Side-chain changes in a minibinder against a DUF3168 domain-containing protein

The binder covered a surface built mostly from loops on its target, a DUF3168 domain-containing protein from Bacteroidota. This surface comprised a loop bearing aromatic residues and prolines, a neighbouring patch of leucines, and an acidic loop. Structures and binding outcomes alike were computed, and nothing was measured.

Target sequence: MKDIISNIQHIIATNSNIKYVDEDWGQLDDYSPNFPVQWPCCLIDITGGQFSNIGMDRSAKPQNRQEGDLAITLRVANLRLTNTSALAPIRQKDHVRSLHPLIEEIHQLIHGTSPVENGGKLMRSAFRRIRRDDGVQEYQIMYTMGVHNV

Starting 93-residue minibinder: SNLEKVKQQVTEDVKKSFARIRQTIAGGGLTYEENALYSQQMVDRLKLKAEEKMKAAGLSKKEQEEVRKLLKEKEKEPLKKLKKLLEEVKKNQ

Here is the predicted structure of the unmutated complex.
């Protein structure tokens, strides 16, 4: 599971316009200088999973291996700067770099790809806007992927 | 009371707003001007949040003035620290 997050992090960080890509440690919710972020950002979490047994094999590691589906959530966020009089080009760039182009960029990079050798393909299952009162805009993008022989 | 409830909410809003400002500056990647703009937007929003909460709670004019005084009091030290932090950003830019 650690390799899943780090591989998705690597792909997005090296191939997108996202300035900060990391595992989600609460950086957007705990408001701490110990969790510094850059904008725009993408935070990655494995938010759930369902598993069933494949069969009985006591020689396997772990014994009685399983298969399942993981839920992977991406939080894509940026500052909302609303008053940039002398800095109008910056505000226009931030508007152009609103979350939708970034979400599409991420989707083109990871949808239909497998982040690990023995894993299924990432498939987007949903997205939603998260309304915030701290000057940050956020979308959550949900992906699923199958895992086998775990 | 409604007044005490609003006072607690305003105090928490100040704490959260300045914590987010500090987190954003600590992350880097923004110019002095961008950090200053975001910070000012957050500070201005504190006043709007307080006005909205006073209106929703049905506070009297005297109670509203008490909340406005509390807001100024609570933001005093965080604003001083913010000014110093922004000057540090400017010097390192």
């Amino acid at each position: 599971m650690k390799d899943i997050i780090s591989n998705i992090q690597h792909i997005i960080a090296t191939n997108s316009n996202i300035k900060y890509v990391d595992e989600d440690w609460g950086q957007l919710d705990d408001y701490s200088p110990n969790f510094p972020v850059q904008w725009p950002c993408c935070l990655i979490d494995i938010t759930g999973g369902q598993f069933s047994n494949i069969g009985m094999d006591r020689s396997a590691k772990p014994q009685n291996r399983q298969e399942g589906d993981l839920a992977i959530t991406l939080r894509v966020a940026n500052l909302r700067l609303t008053n940039t009089s002398a800095l109008a080009p910056i505000r226009q760039k931030d508007h152009v770099r609103s979350l939708h182009p970034l979400i599409e960029e991420i989707h083109q990079l990871i949808h239909g790809t497998s982040p690990v050798e023995n894993g299924g393909k990432l498939m987007r299952s949903a997205f939603r806007r998260i309304r915030r009162d701290d000057g940050v805009q956020e979308y959550q993008i949900m992906y699923t992927m199958g895992v086998h022989n775990v | 009371s409604n007044l005490e409830k609003v006072k607690q909410q305003v105090t928490e809003d100040v704490k959260k707003s300045f914590a987010r400002i500090r987190q954003t500056i600590a992350g880097g990647g923004l110019t002095y001007e961008e950090n200053a703009l975001y910070s000012q937007q957050m500070v201005d929003r504190l006043k709007l949040k307080a006005e909205e909460k006073m209106k929703a709670a049905g506070l009297s004019k005297k109670e509203q003035e008490e909340v406005r005084k509390l807001l100024k009091e609570k933001e005093k030290e965080p604003l001083k620290k913010l000014k110093k932090l922004l000057e540090e950003v400017k010097k390192n830019q």

Helix 1 of the starting binder lay along the target loop from Q27 to Q38, while helix 2 met target L79 and L81. Both helices reached the acidic loop around target D133 and D134. Each design was made from the best one so far, called the parent, and compared with it.

Design 1 was T24V+R45E. Binder T24 had only grazed target V37, W39 and L79, and binder R45 had grazed target D133. These changes in the binding region were predicted to favor binding. V24 packed against target W39 and L79, and E45 formed a salt bridge with target R80. Replacing a hydroxyl with a methyl probably suited the nonpolar patch, although the charge reversal may also have contributed. This design became the parent.

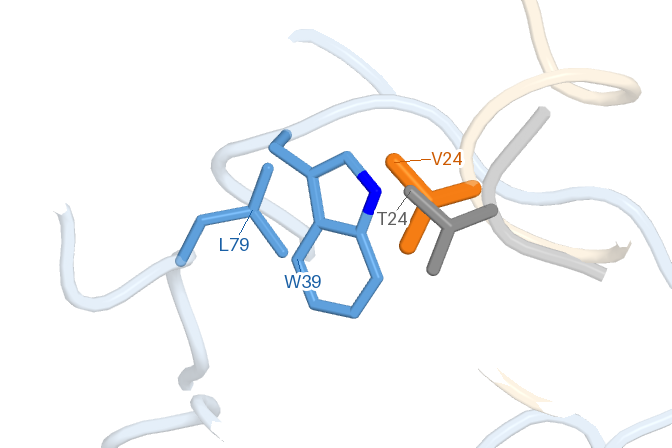
Binder T24V beside target W39 and L79, with the old side chain in gray, the new one in orange and target residues in blue. Each close-up shows one of several predicted models, with close polar atoms joined by dashes; only those that persist from model to model count as bonds in the text.

Design 2, V24W+G28Q, altered the valine resting on target W39 and L79 and a loop glycine at the edge of target Q38. Under these changes, predicted affinity fell sharply. W24 lay on target L79 and L81, and Q28 only brushed target W39. The binder shifted, and its Q23 lost a hydrogen bond to the backbone of target Q27. The indole was probably too bulky for the site, though losing the flexible glycine could also have mattered.

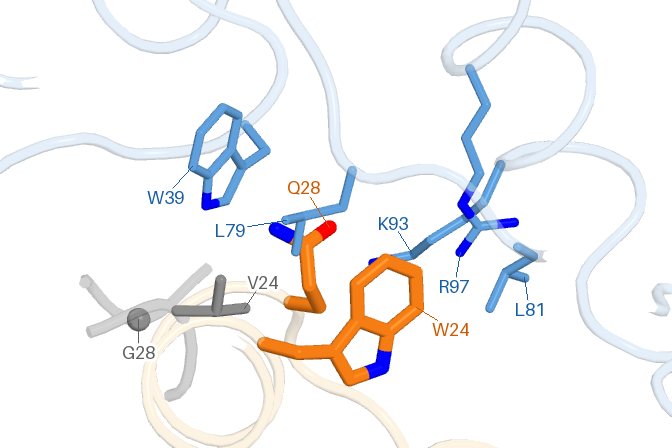
Binder V24W+G28Q with target W39, L79, L81, K93 and R97.

Design 3 made V24A alone, at the same contact with target W39 and L79. With this change, binding was expected to be poorer. A24 scarcely reached either residue, and new packing of binder L37 on target L81 did not compensate. A lone methyl was apparently too small to fill the space.

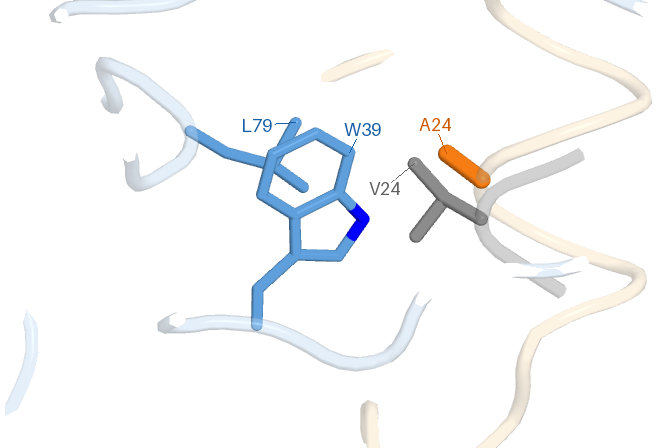
Binder V24A with target W39 and L79.

Design 4 was Q23H+Q41M+E45F. Binder Q23 had hydrogen-bonded to the backbone of target Q27 and F35 and touched S32. Binder Q41 had hydrogen-bonded to target R80 and T82, and E45 had paired with target R80. The set had a neutral influence on predicted binding, and the parent was retained. H23 kept the backbone bonds of the glutamine, M41 lay along target R80, L81 and T82, and F45 found no lasting partner. Binder G27 lost its backbone bond to target Q38. New packing may have offset the lost polar contacts, or those contacts may have been worth little.

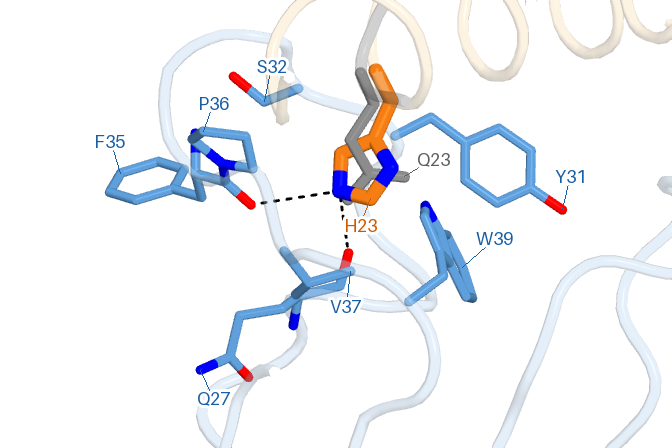
Binder Q23H among target Q27, Y31, S32, F35 and P36.

Design 5, Y38F, changed a tyrosine that sat against target L79, L81 and G135 and hydrogen-bonded to the backbone of target D134. Under Y38F, computed affinity went up. F38 kept the ring contacts, and binder R20 now bonded to the backbone of target D134 while leaving target L28. The hydroxyl may have cost more to bury than its hydrogen bond returned. The change was carried forward with V24 and E45.

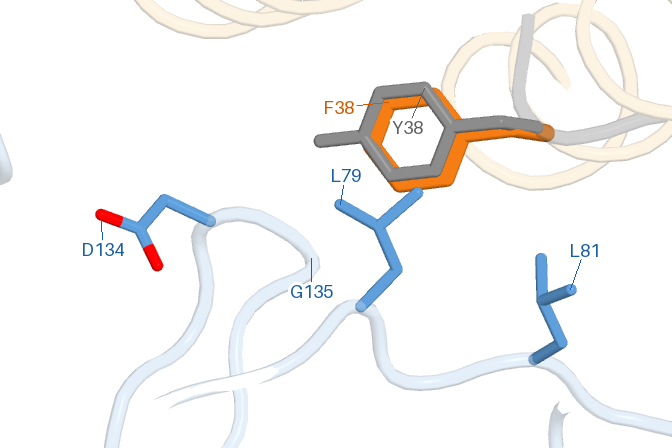
Binder Y38F with target L79, L81, D134 and G135.

Design 6 was F38A+M42Y+E45D. In the parent, F38 covered target L79, L81 and G135, M42 touched target D134, and E45 paired with target R80. With these changes made, modelled binding was much poorer. A38 made only glancing contact with target L81, and the shorter D45 had no stable partner. Y42 packed on target D134 and G135 and bonded to the D134 backbone, a bond that binder R20 lost. Removal of the ring at position 38 was a likely cause, but it was not isolated here.

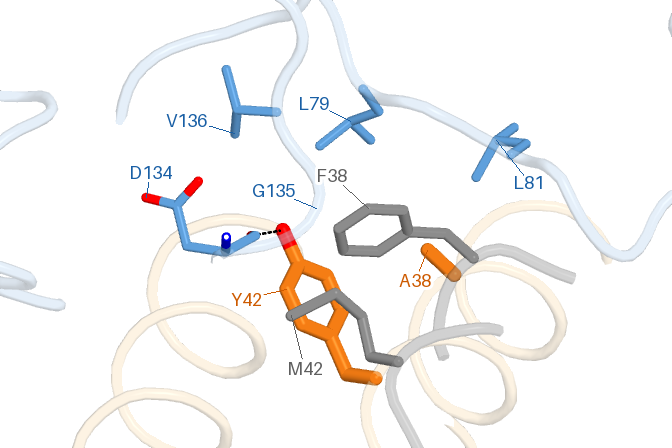
Binder F38A+M42Y with target L79, L81, D134, G135 and V136.

Design 7, V24T+Q41N+E45R, restored two starting residues and shortened a glutamine. Binder V24 had contacted target W39 and L79, Q41 had bonded to target R80 and T82, and E45 had paired with target R80. The combination was predicted to disfavor binding strongly. T24 packed only on target L79, N41 bonded only to target T82, and R45 held no steady contact. Binder R20 also lost its bond to the backbone of target D134. Reduced nonpolar packing and a positive charge near target R80 could both have contributed.

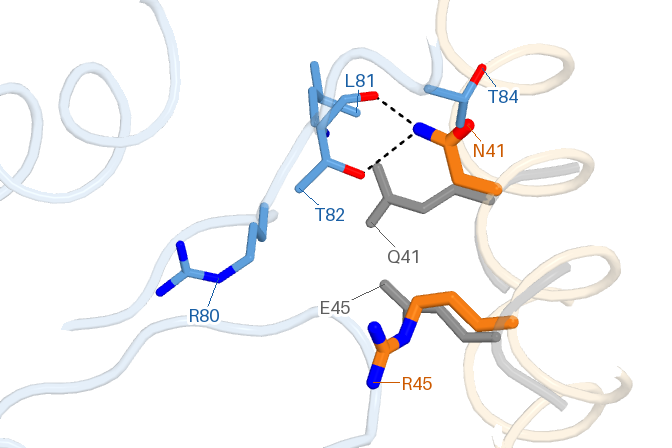
Binder Q41N+E45R with target R80, L81, T82 and T84.

Design 8 was A19N+R22F+M42Q. Binder A19 had rested on target Y31, R22 had skimmed target P33, and M42 had lain against target D134. Under these changes, predicted affinity rose. N19 hydrogen-bonded to the backbone of target Y31 and packed on Y31 and P33, whereas F22 and Q42 made only marginal contact. Binder K16 and K49 gained salt bridges to target D133, and binder E45 lost its bridge to target R80. Binder R20 regained target L28 but gave up its backbone bond to target D134. The new amide at position 19 and the pairing with target D133 plausibly explained the gain, though no change was tested alone. This design became the parent.

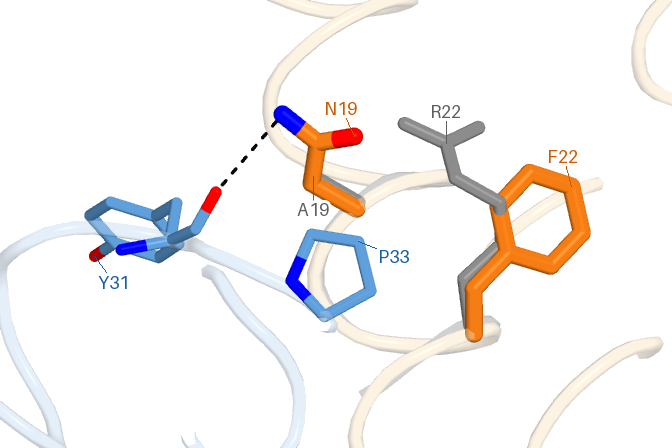
Binder A19N+R22F with target Y31 and P33.

Design 9 was R20A+Q41E. Binder R20, although close to the like-charged target R132, had formed a salt bridge with target D134, bonded to the backbone of target L28, and packed on target L28, Y31 and V136. Binder Q41 had only light contact with target R80, L81 and N83. With this pair, binding was expected to be far poorer. The binder could not be placed reliably, so no new contacts could be read. Loss of the well-connected arginine seemed the likelier cause, although the added acid could not be excluded.

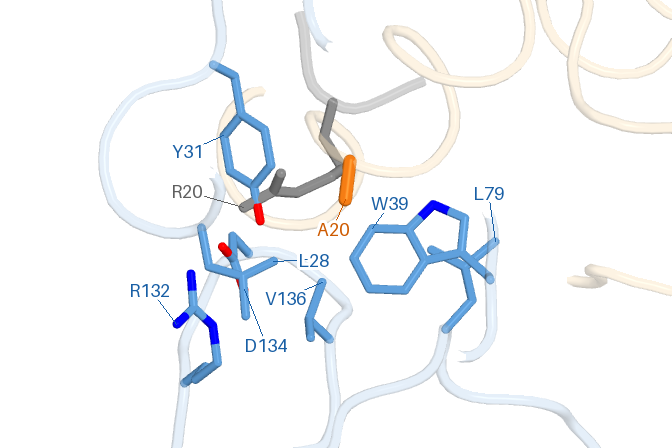
Binder R20A with target L28, Y31, R132, D134 and V136.

Design 10 was Q23I+Q42L+K49S. Binder Q23 had bonded to the backbone of target Q27 and F35, Q42 had bordered the acidic loop, and K49 had held target D133 through a salt bridge and a backbone hydrogen bond. These changes strongly disfavored binding in the prediction. I23 packed on target Y31, S32 and P36, L42 met target D134, and S49 made no consistent contact. Binder N19 lost its bond to target Y31, while binder E45 paired again with target R80. Nonpolar packing apparently could not replace the polar links removed from both helices.

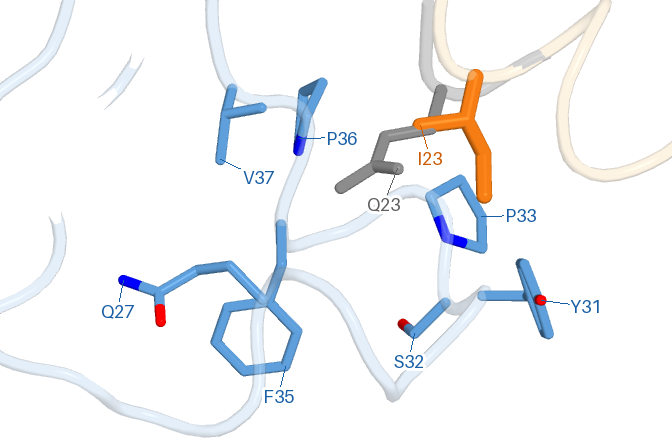
Binder Q23I with target Q27, Y31, S32, F35 and P36.

Design 11, Q23Y, changed only that glutamine, which besides its backbone bonds had leaned on target S32 and P33. Under Q23Y, computed affinity dropped steeply. No dependable binding geometry emerged. Tyrosine was presumably too large and rigid to put its polar group where the amide had been.

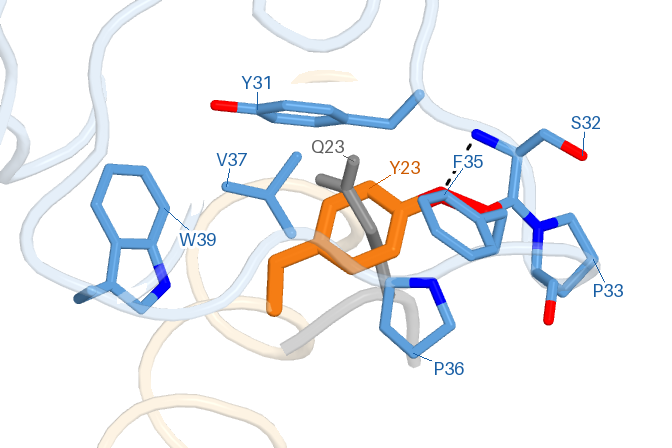
Binder Q23Y with target Y31, S32, P33, F35 and W39.

Design 12 was N19A+V24I+F38Y. Binder N19 had engaged target Y31 and P33, V24 had touched target W39 and L79, and F38 had covered target L79, L81 and G135. With these changes, binding was expected to be much weaker. A19 still touched target Y31 but lacked the hydrogen bond, I24 kept the partners of the valine, and Y38 again bonded to the backbone of target D134. Binder K16 lost its salt bridge to target D133. The returning hydroxyl, disfavored in the earlier comparison, and the missing amide probably both played a part, while the effect of isoleucine remained unresolved.

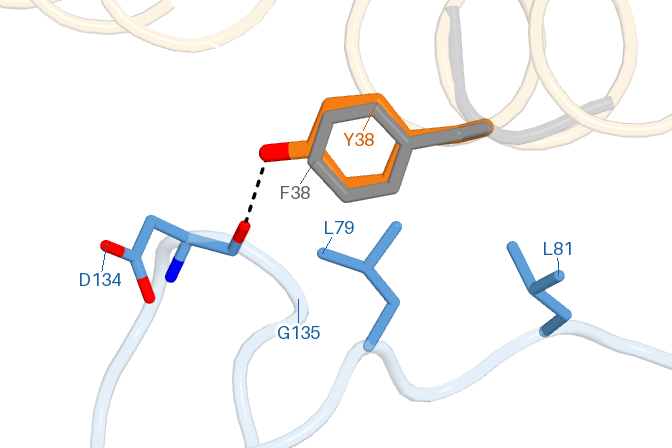
Binder F38Y with target L79, L81, D134 and G135.

Design 13, Q23V, replaced the glutamine bonded to the backbone of target Q27 and F35. This change was predicted to disfavor binding heavily, and the position of the binder was left uncertain. The short, branched valine side chain cannot form hydrogen bonds, which suggested that the target loop needed a polar partner with enough reach.

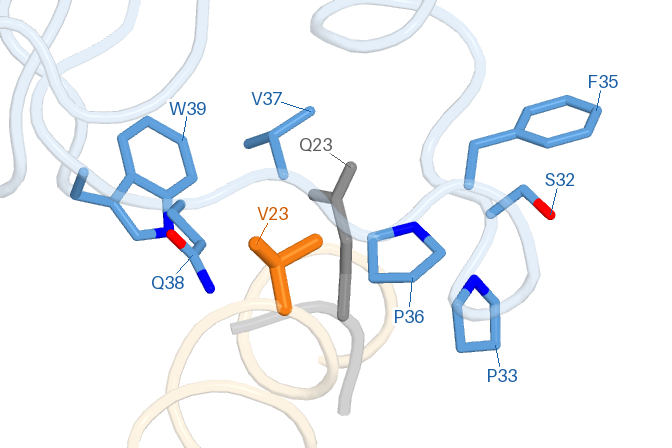
Binder Q23V laid onto the pose of the parent, with target S32, P33, F35, P36 and V37.

Design 14, R20K, exchanged the arginine that linked target L28 and Y31 with target D134 and V136. Under R20K, predicted affinity went down by a large margin. K20 kept the salt bridge to target D134 and the backbone bond to target L28, but no longer packed on L28 or V136. Binder K16 lost its bridge to target D133, and binder N19 came away from target P33. Charge alone thus seemed insufficient, and the broad, flat guanidinium group may have fitted better between the loops.

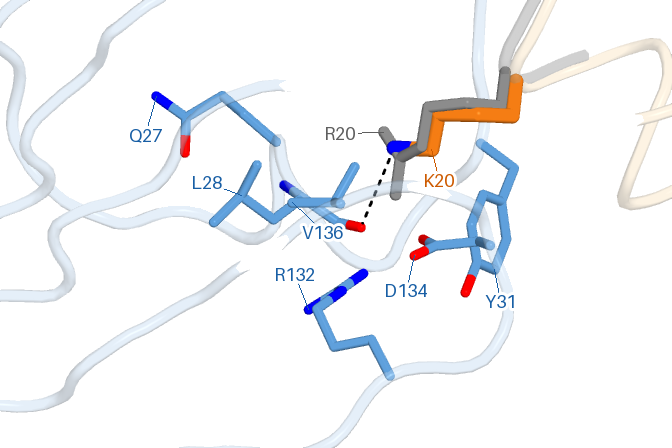
Binder R20K with target L28, Y31, R132, D134 and V136.

Design 15, F38V, replaced the ring lying over target L79, L81 and G135. With this change, modelled binding was far poorer. V38 reached only target L81, and a restored salt bridge from binder E45 to target R80 did not make up the difference. The site appeared to need a side chain large enough to span the patch as well as nonpolar.

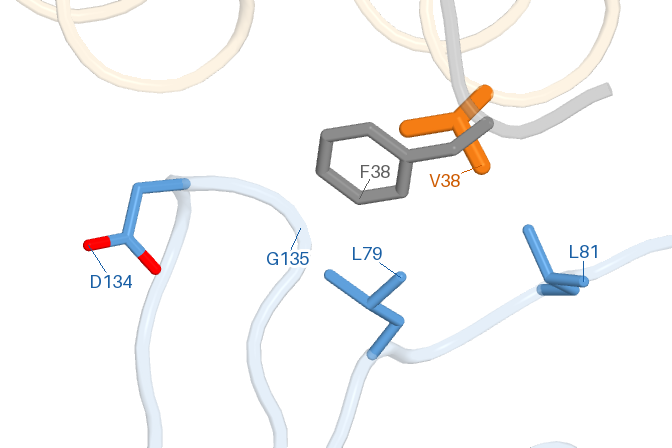
Binder F38V with target L79, L81, D134 and G135.

Design 16 was K16R+Q42F. Binder K16 had lain on target Y31 and paired with target D133, while Q42 had sat at the margin of the acidic loop. The pair was computed to disfavor binding strongly. R16 kept the contacts of the lysine and added a hydrogen bond to target Y31. F42 settled on target G135, which binder F38 lost as it gained target H95, and binder N19 and R20 also lost some packing. Crowding by the new ring was possible, but the contacts did not clearly explain so large a decline.

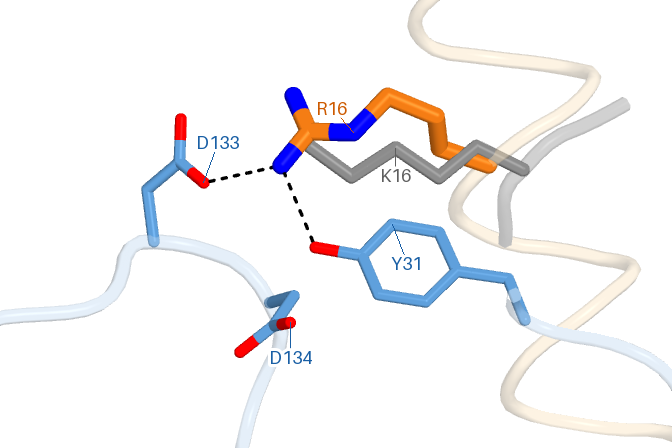
Binder K16R with target Y31, D133 and D134.

Design 17 was Q23H+L37I. Binder Q23 had bonded to the backbone of target Q27 and F35, and binder L37 had rested on target L81 and T84. Under these changes, predicted affinity fell greatly. H23 bonded to the backbone of target F35 and V37, missing the link to target Q27 that it had kept in design 4. I37 only grazed target T82 and N83. The altered histidine bonding, the lost leucine packing, or both may have been responsible.

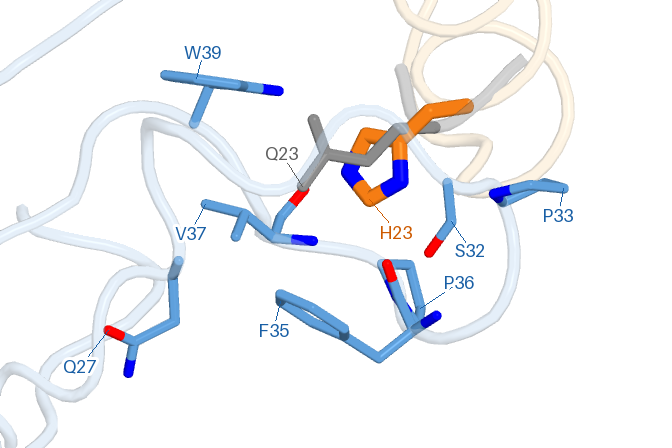
Binder Q23H with target Q27, S32, P33, F35, P36 and V37.

The best design overall was design 8, which carried A19N+R22F+T24V+Y38F+M42Q+R45E relative to the start. It was predicted to bind far better than the starting binder, and its interface was modelled with confidence.

Final sequence: SNLEKVKQQVTEDVKKSFNRIFQVIAGGGLTYEENALFSQQQVDELKLKAEEKMKAAGLSKKEQEEVRKLLKEKEKEPLKKLKKLLEEVKKNQ

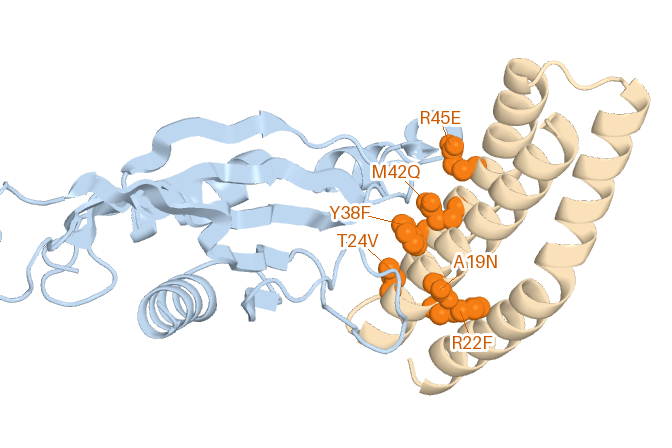
The whole final complex, with the target in pale blue, the binder in pale orange and side chains that differ from the start as orange spheres.

Taken together, the predictions favored a binder that offered hydrogen bonds to the backbone of the target loops and well-sized nonpolar groups to the adjacent patch. On helix 1, they favored arginine at position 20, spanning target L28, Y31, D134 and V136, and glutamine at 23, bonding to the backbone of target Q27 and F35. Histidine at 23 was tolerated only in the design that preserved those bonds. The nonpolar patch was best served by valine at binder position 24, against target W39 and L79, and phenylalanine at 38, across target L79, L81 and G135. With less certainty, because they were changed only in combinations, the predictions also supported binder N19 against target Y31, binder L37 against target L81, and binder K16 and K49 around target D133. The salt bridge from binder E45 appeared dispensable.

The predictions argued against lysine at binder position 20, valine or tyrosine at 23, alanine at 24, and valine or tyrosine at 38. Combinations containing alanine at 20 or 38, isoleucine at 23, tryptophan at 24, or an aromatic residue at 42 were also predicted to bind much less well.